Antibody variants against a HicA-like toxin

Our target was the HicA-like toxin of a HicAB toxin-antitoxin system from Pseudomonadota: MSAKLRIQSAIETLQQHKTNLCCEEVKSLLQDLGFEVRDGKQGGHKIFVHPGLPSFMSGSFNCGHGKNPEIKPGYIGKIIKVLRQYNDELEAYLEKTA

We began with this antibody Fv, its heavy chain (HC) and light chain (LC) each numbered sequentially: VH: QVQLQESGPGLVKPSETLSLTCTVSGFTDDDYHDHWVRQAPGKGLEWLGVIDQNVLTKYNTPFTSRLTISVDTSKNQFSLKLSSVTAADTAVYYCARSSENSLDHWGQGTLVTVSS VL: EIVLTQSPDFQSVTPKEKVTITCRASQSVYKYLHWYQQKPDQSPKLLIKHATELVSGIPSRFSGSGSGTDFTLTINSLEAEDAATYYCQQTYDKKWTFGQGTKLEIK

Co-folded model of the target and the binder:
Amino acid sequence: MSAKLRIQSAIETLQQHKTNLCCEEVKSLLQDLGFEVRDGKQGGHKIFVHPGLPSFMSGSFNCGHGKNPEIKPGYIGKIIKVLRQYNDELEAYLEKTA
Amino acid sequence: QVQLQESGPGLVKPSETLSLTCTVSGFTDDDYHDHWVRQAPGKGLEWLGVIDQNVLTKYNTPFTSRLTISVDTSKNQFSLKLSSVTAADTAVYYCARSSENSLDHWGQGTLVTVSS
Amino acid sequence: EIVLTQSPDFQSVTPKEKVTITCRASQSVYKYLHWYQQKPDQSPKLLIKHATELVSGIPSRFSGSGSGTDFTLTINSLEAEDAATYYCQQTYDKKWTFGQGTKLEIK
Repeated sequence: MSAKLRIQSAIETLQQHKTNLCCEEVKSLLQDLGFEVRDGKQGGHKIFVHPGLPSFMSGSFNCGHGKNPEIKPGYIGKIIKVLRQYNDELEAYLEKTA
Repeated sequence: QVQLQESGPGLVKPSETLSLTCTVSGFTDDDYHDHWVRQAPGKGLEWLGVIDQNVLTKYNTPFTSRLTISVDTSKNQFSLKLSSVTAADTAVYYCARSSENSLDHWGQGTLVTVSS
Repeated sequence: EIVLTQSPDFQSVTPKEKVTITCRASQSVYKYLHWYQQKPDQSPKLLIKHATELVSGIPSRFSGSGSGTDFTLTINSLEAEDAATYYCQQTYDKKWTFGQGTKLEIK
């Protein structure tokens, strides 16, 4: 699957799930695109970075509590925005590592 | 509308620490990054570093050992400390805010002179 | 380090004429190239982001073009208030850099 299609597929997955994605699903989706996901200072807070994207600093999202916690509202749209804003760098990264 | 204002001493002695604060007012509805940029008299613009909303920092290579950028979210402020200054650090210092990697908001700048 | 080289360093121009300023990067910066205007004793002002996107509130006589390594800022009909120094800036790598600047003066 081309880098462009991999990014499009990730965005479509994020868009289709609306409000009920588990944080582990979001983490896996980001990791499949080369992001590193770290725990923040507070429980449930996650920070993601990407060493292969020169202009990207970081993003974040919050998770609920308990078993299989869900991503807090509003973060899916912010993650989509990151994928679109850094699309050219991300495509270049994925092509080099394919 | 976002507004940025630099504050701090205009005169710093050699070998001491240059310390500036940027106060931010207004609304930014998306992710943003806060920067320091300087301009020596008669010279071009020099990017110093950035701090993001997750308190991650990046410094321009020559400043890695001397520069600290920090935030105080309770006061809507971010700060610059540049240690061990020399006359070469005399410049107008700007704070600026970026969204989408371009510097779309700038403070008015403050001249800092390093002199005995 | 990505070096940005602007041309010319200085230009004396007549109102109503078309002005072009170039910025050449030492390696590809894709579309991560931005243009700023700085008038005497003022802060820089963003004109063009991502090589070609005119910032809201900037006069339409300003335009940007290019990608990769070669970029151009164009002022299609120069106004007197456009006398300033213009900088390109790249934000592709982890060390953001500015070009050396191009000073425009009015004849």

All structures and binding effects here were computed, not measured.

The first design paired LC Y92→R with LC D93→G, and predicted affinity held steady. Arginine gave up tyrosine's packing against target P54 and E89 but kept the backbone hydrogen bond to target S55, while LC position 93 remained peripheral. New contacts elsewhere may have compensated. The starting antibody remained the template, our best design so far.

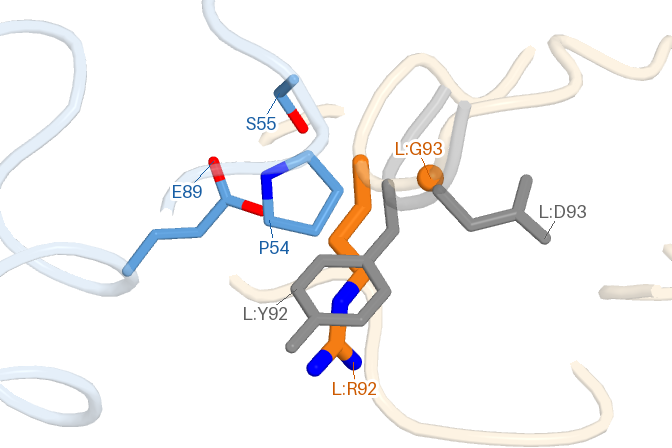
LC Y92→R and LC D93→G near target P54, S55 and E89, with old side chains gray, new ones orange and target residues blue. Here and below, any dashes link polar atoms that lie close in one sampled model; the text goes by what most predictions agree on, which may be fewer bonds.

The HC H33→Q variant's predicted affinity rose above the template's. Histidine and glutamine both rested against target M57, so the contacts did not explain the gain. This became the template.

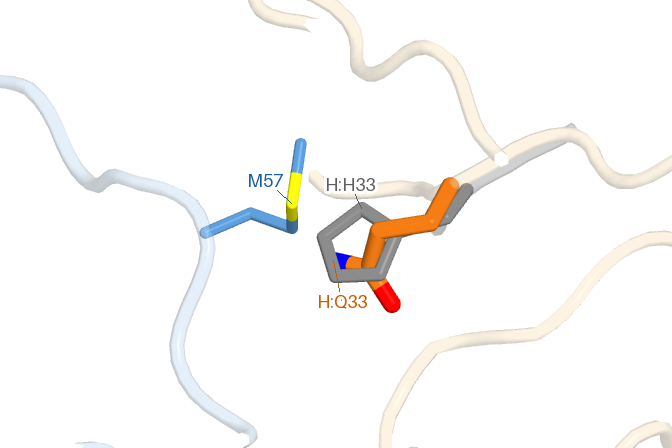
HC H33→Q beside target M57.

Computed affinity following HC N101→L and LC D93→S turned out about the same. Asparagine had hydrogen-bonded to target Y86 and the S55 backbone; leucine packed against both residues instead, perhaps an even trade of polar for nonpolar contact. The serine only grazed target P54. We kept neither mutation.

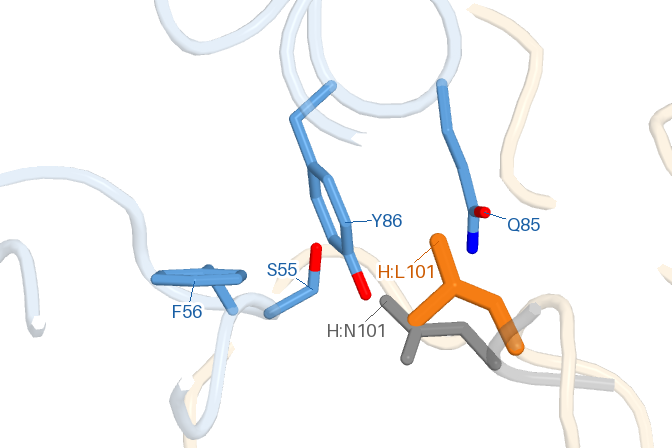
HC N101→L among target S55, F56, Q85 and Y86.

Together, HC N54→M and LC D93→Q made predicted binding much weaker. Methionine still lay against target I47 but lost asparagine's hydrogen bond to S58, whereas LC position 93 stayed marginal. That suggested a need for a small polar side chain at HC position 54, although the pairing left the cause uncertain. The template stood.

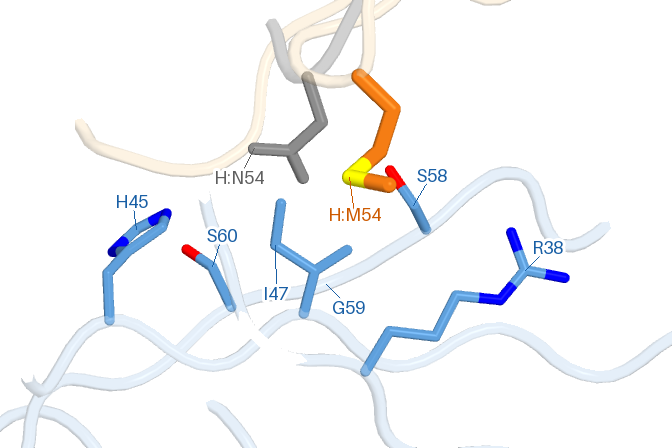
HC N54→M near target I47, S58 and G59.

When the binder carried LC Y30→F, its modelled affinity held steady. Without its hydroxyl, the ring kept its contact with target D88 and lost the one with A92, which apparently mattered little. We stayed with tyrosine.

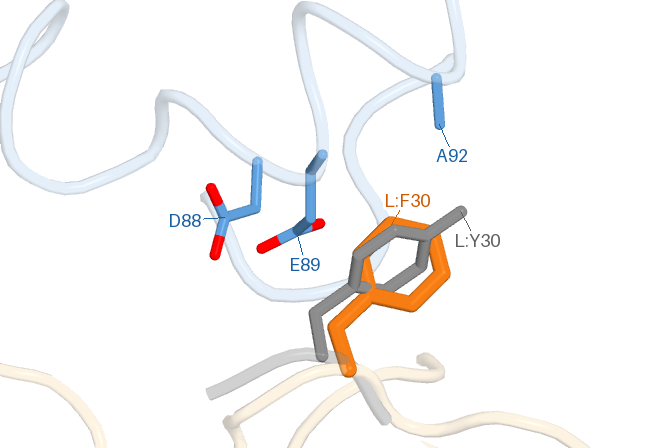
LC Y30→F beside target D88, E89 and A92.

With HC D31→K and LC D93→N, expected affinity sank below the template's. HC D31 had formed a salt bridge with K78 on a target helix. Lysine removed that bridge and only brushed target V82 and Q85. Since little changed at LC position 93, the charge reversal was the likelier cause. Both mutations were dropped.

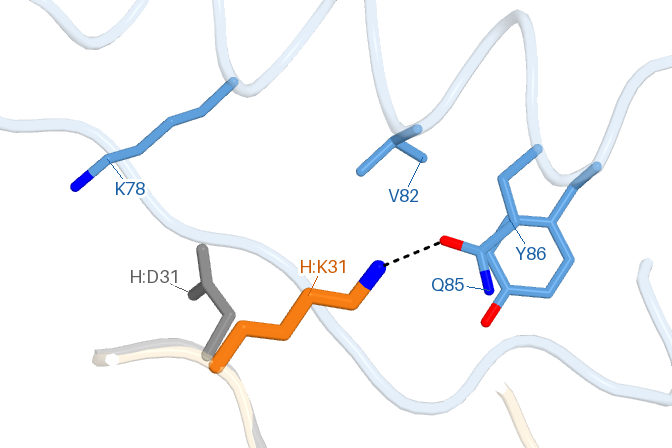
HC D31→K near target K78, V82 and Q85.

Predicted affinity following LC D93→T alone was essentially unchanged. Aspartate had skimmed target P54 and S55, and threonine skimmed only P54, consistent with a tolerant position at the rim. The template stayed as it was.

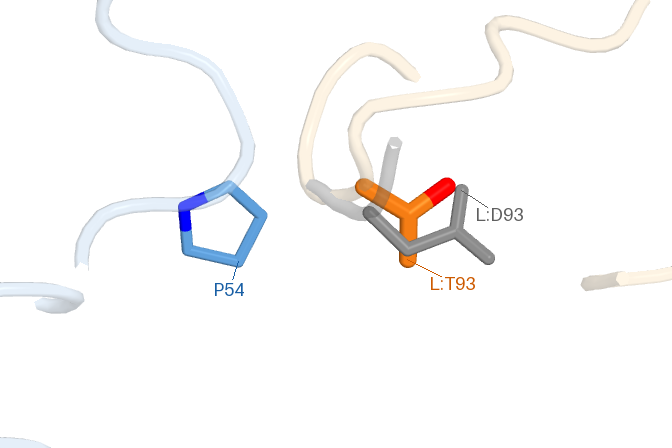
LC D93→T beside target P54.

The combination of LC Y32→W and LC K94→H made modelled binding stronger. Tyrosine had engaged target E89. The larger tryptophan spread across target S55, Q85, Y86 and E89, with hydrogen bonds to S55 and E89, and its neighbours LC Y30 and K31 gained contacts on the helix. Histidine, like lysine before it, sat against target P54. The broader aromatic contact offered a plausible explanation, but neither mutation could claim the gain alone. Both entered the template.

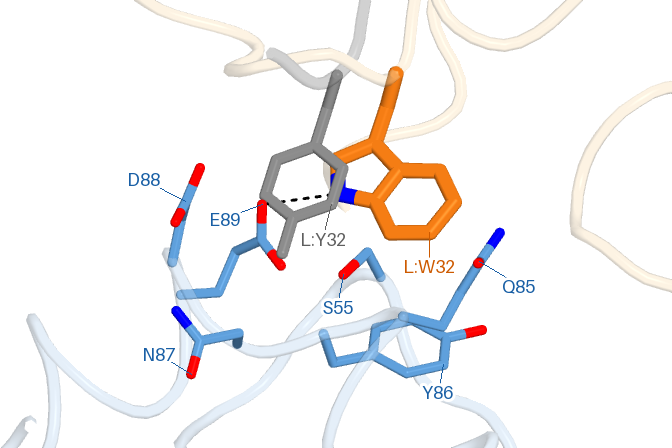
LC Y32→W among target S55, Q85, Y86 and E89.

When the binder carried HC D30→N and HC E100→D, its computed affinity stayed about level. The shorter aspartate lost glutamate's salt bridge to target K81, while HC position 30 still hardly reached target K78. The K81 bridge therefore seemed dispensable here. Neither mutation went forward.

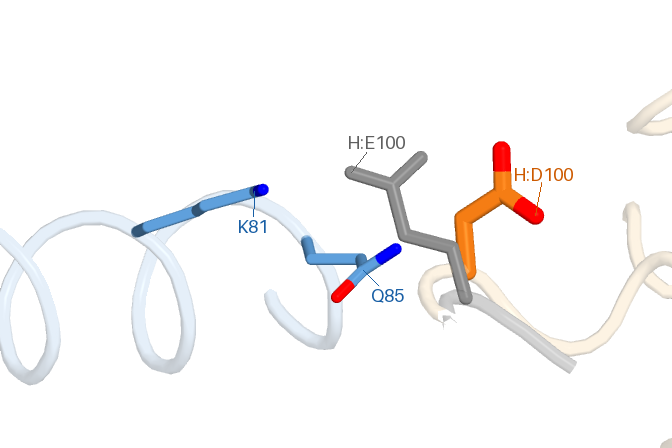
HC E100→D near target K81 and Q85.

The LC W32→M variant's predicted affinity fell below the template's. Methionine retained only the packing against target E89, losing the hydrogen bonds, and LC Y30 and K31 lost helix contacts too. A flexible chain apparently could not stand in for a broad, rigid ring, and we kept tryptophan.

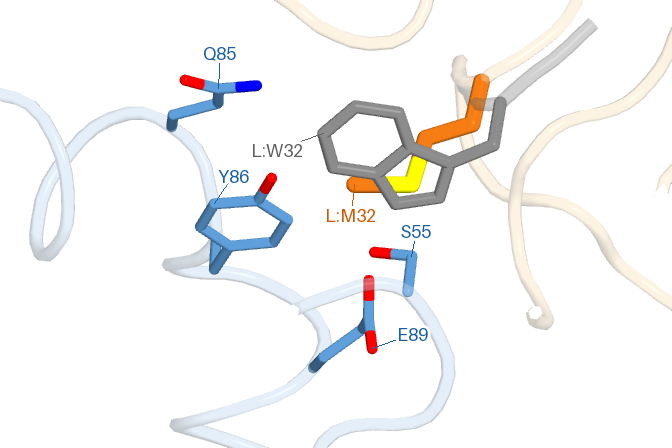
LC W32→M among target S55, Q85, Y86 and E89.

Modelled affinity following HC D30→E came out much the same. The longer glutamate reached target K78 to form a salt bridge, while LC H94 lost its packing against target P54. These effects may have cancelled, or the bridge may have been worth little, as is common when water competes for charges. The template was unchanged.

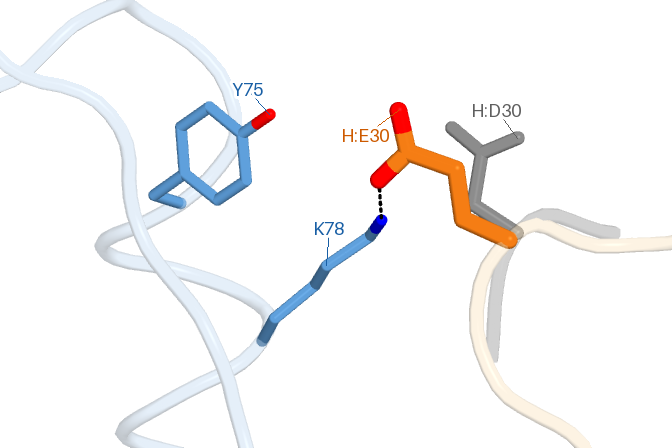
HC D30→E near target Y75 and K78.

Next, LC T91→S with LC K95→P made predicted binding stronger. Before and after, LC position 91 only grazed target S55, and LC position 95 had no lasting contact with the toxin. Elsewhere, HC D30 gained a salt bridge to target K81 and HC E100 settled against target K81 and Q85, although LC K31 and H94 lost some packing. Proline restricts the backbone, so the effect may have come through loop shape, but the mutations were not separated. Both joined the template.

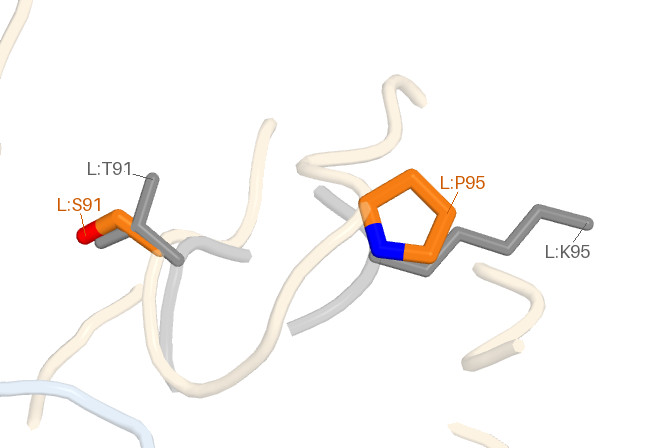
LC T91→S and LC K95→P, with no target residue close enough to draw.

When the binder carried HC N54→G and LC W32→Y, its expected affinity fell sharply. Glycine lost everything asparagine had supplied: packing against target I47 and hydrogen bonds to S58 and the G59 backbone. Tyrosine preserved most of tryptophan's contacts, so suspicion fell on the glycine. We retained the template.

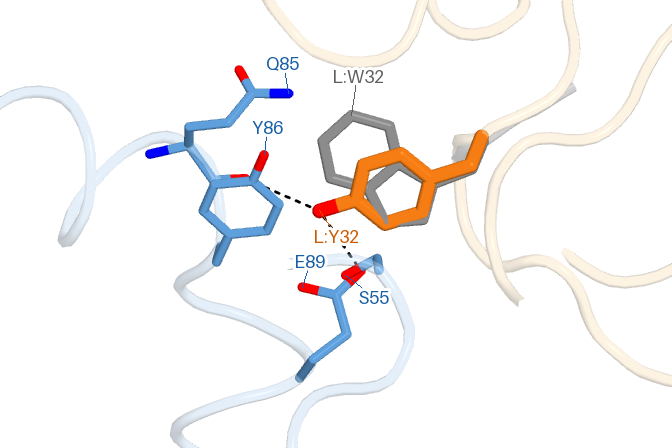
LC W32→Y near target S55, Q85, Y86 and E89.

With HC T57→R and LC W32→Y, predicted affinity stayed level with the template's. Arginine, like threonine, scarcely met target M57. Tyrosine still covered target S55, Y86 and E89, and hydrogen-bonded to E89 and the Q85 backbone, which probably made it an adequate substitute. Neither mutation was adopted.

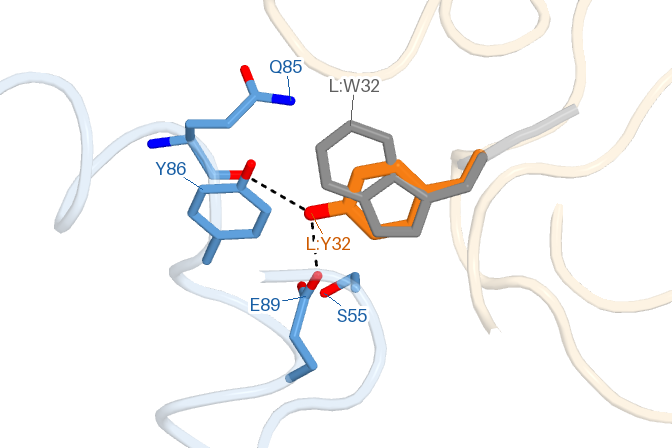
LC W32→Y beside target S55, Q85, Y86 and E89.

Computed affinity following LC W32→Y alone turned out about the same, leaving the template in place. Tyrosine traded packing against target Q85 for a hydrogen bond to its backbone, and HC N101 gained packing against target Y86. This pointed to HC N54→G as the source of the earlier sharp fall. It also cautioned against crediting tryptophan alone for the gain it had shared with LC K94→H.

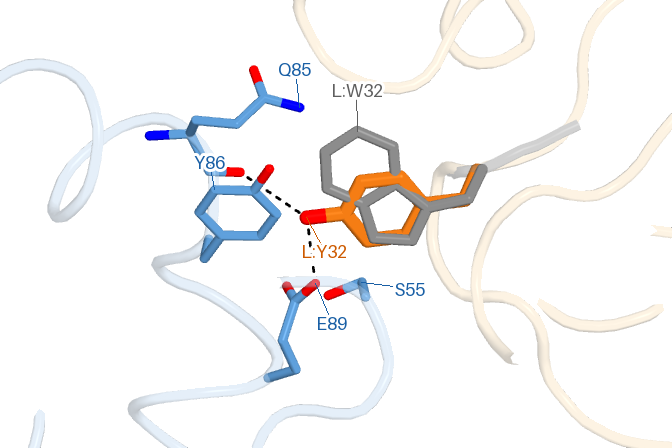
LC W32→Y with target S55, Q85, Y86 and E89.

The best design overall thus carried HC H33→Q with LC Y32→W, T91→S, K94→H and K95→P. It was predicted to bind far better than the start, with a confidently modelled interface: VH: QVQLQESGPGLVKPSETLSLTCTVSGFTDDDYQDHWVRQAPGKGLEWLGVIDQNVLTKYNTPFTSRLTISVDTSKNQFSLKLSSVTAADTAVYYCARSSENSLDHWGQGTLVTVSS VL: EIVLTQSPDFQSVTPKEKVTITCRASQSVYKWLHWYQQKPDQSPKLLIKHATELVSGIPSRFSGSGSGTDFTLTINSLEAEDAATYYCQQSYDHPWTFGQGTKLEIK

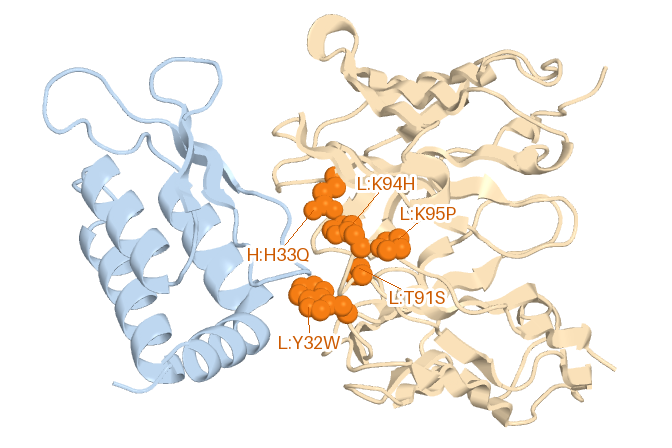
The final complex, with the target pale blue, the binder pale orange and side chains that differ from the start as orange spheres.

So what did this target want? Most clearly, the predictions favored asparagine at HC position 54, lying against target I47 and hydrogen-bonding to S58 and G59. They also favored an acid at HC position 31 facing target K78, and an aromatic ring, tryptophan or tyrosine, at LC position 32 between target S55 and the helix bearing E89. Glutamine at HC position 33 and the LC S91 and P95 pair helped for less evident reasons. HC V50 and D52 lay against target M57 but were never varied, while LC position 93 appeared tolerant.

The predictions argued against methionine or glycine at HC position 54, a positive charge at HC position 31, and exchanging the ring at LC position 32 for a flexible chain.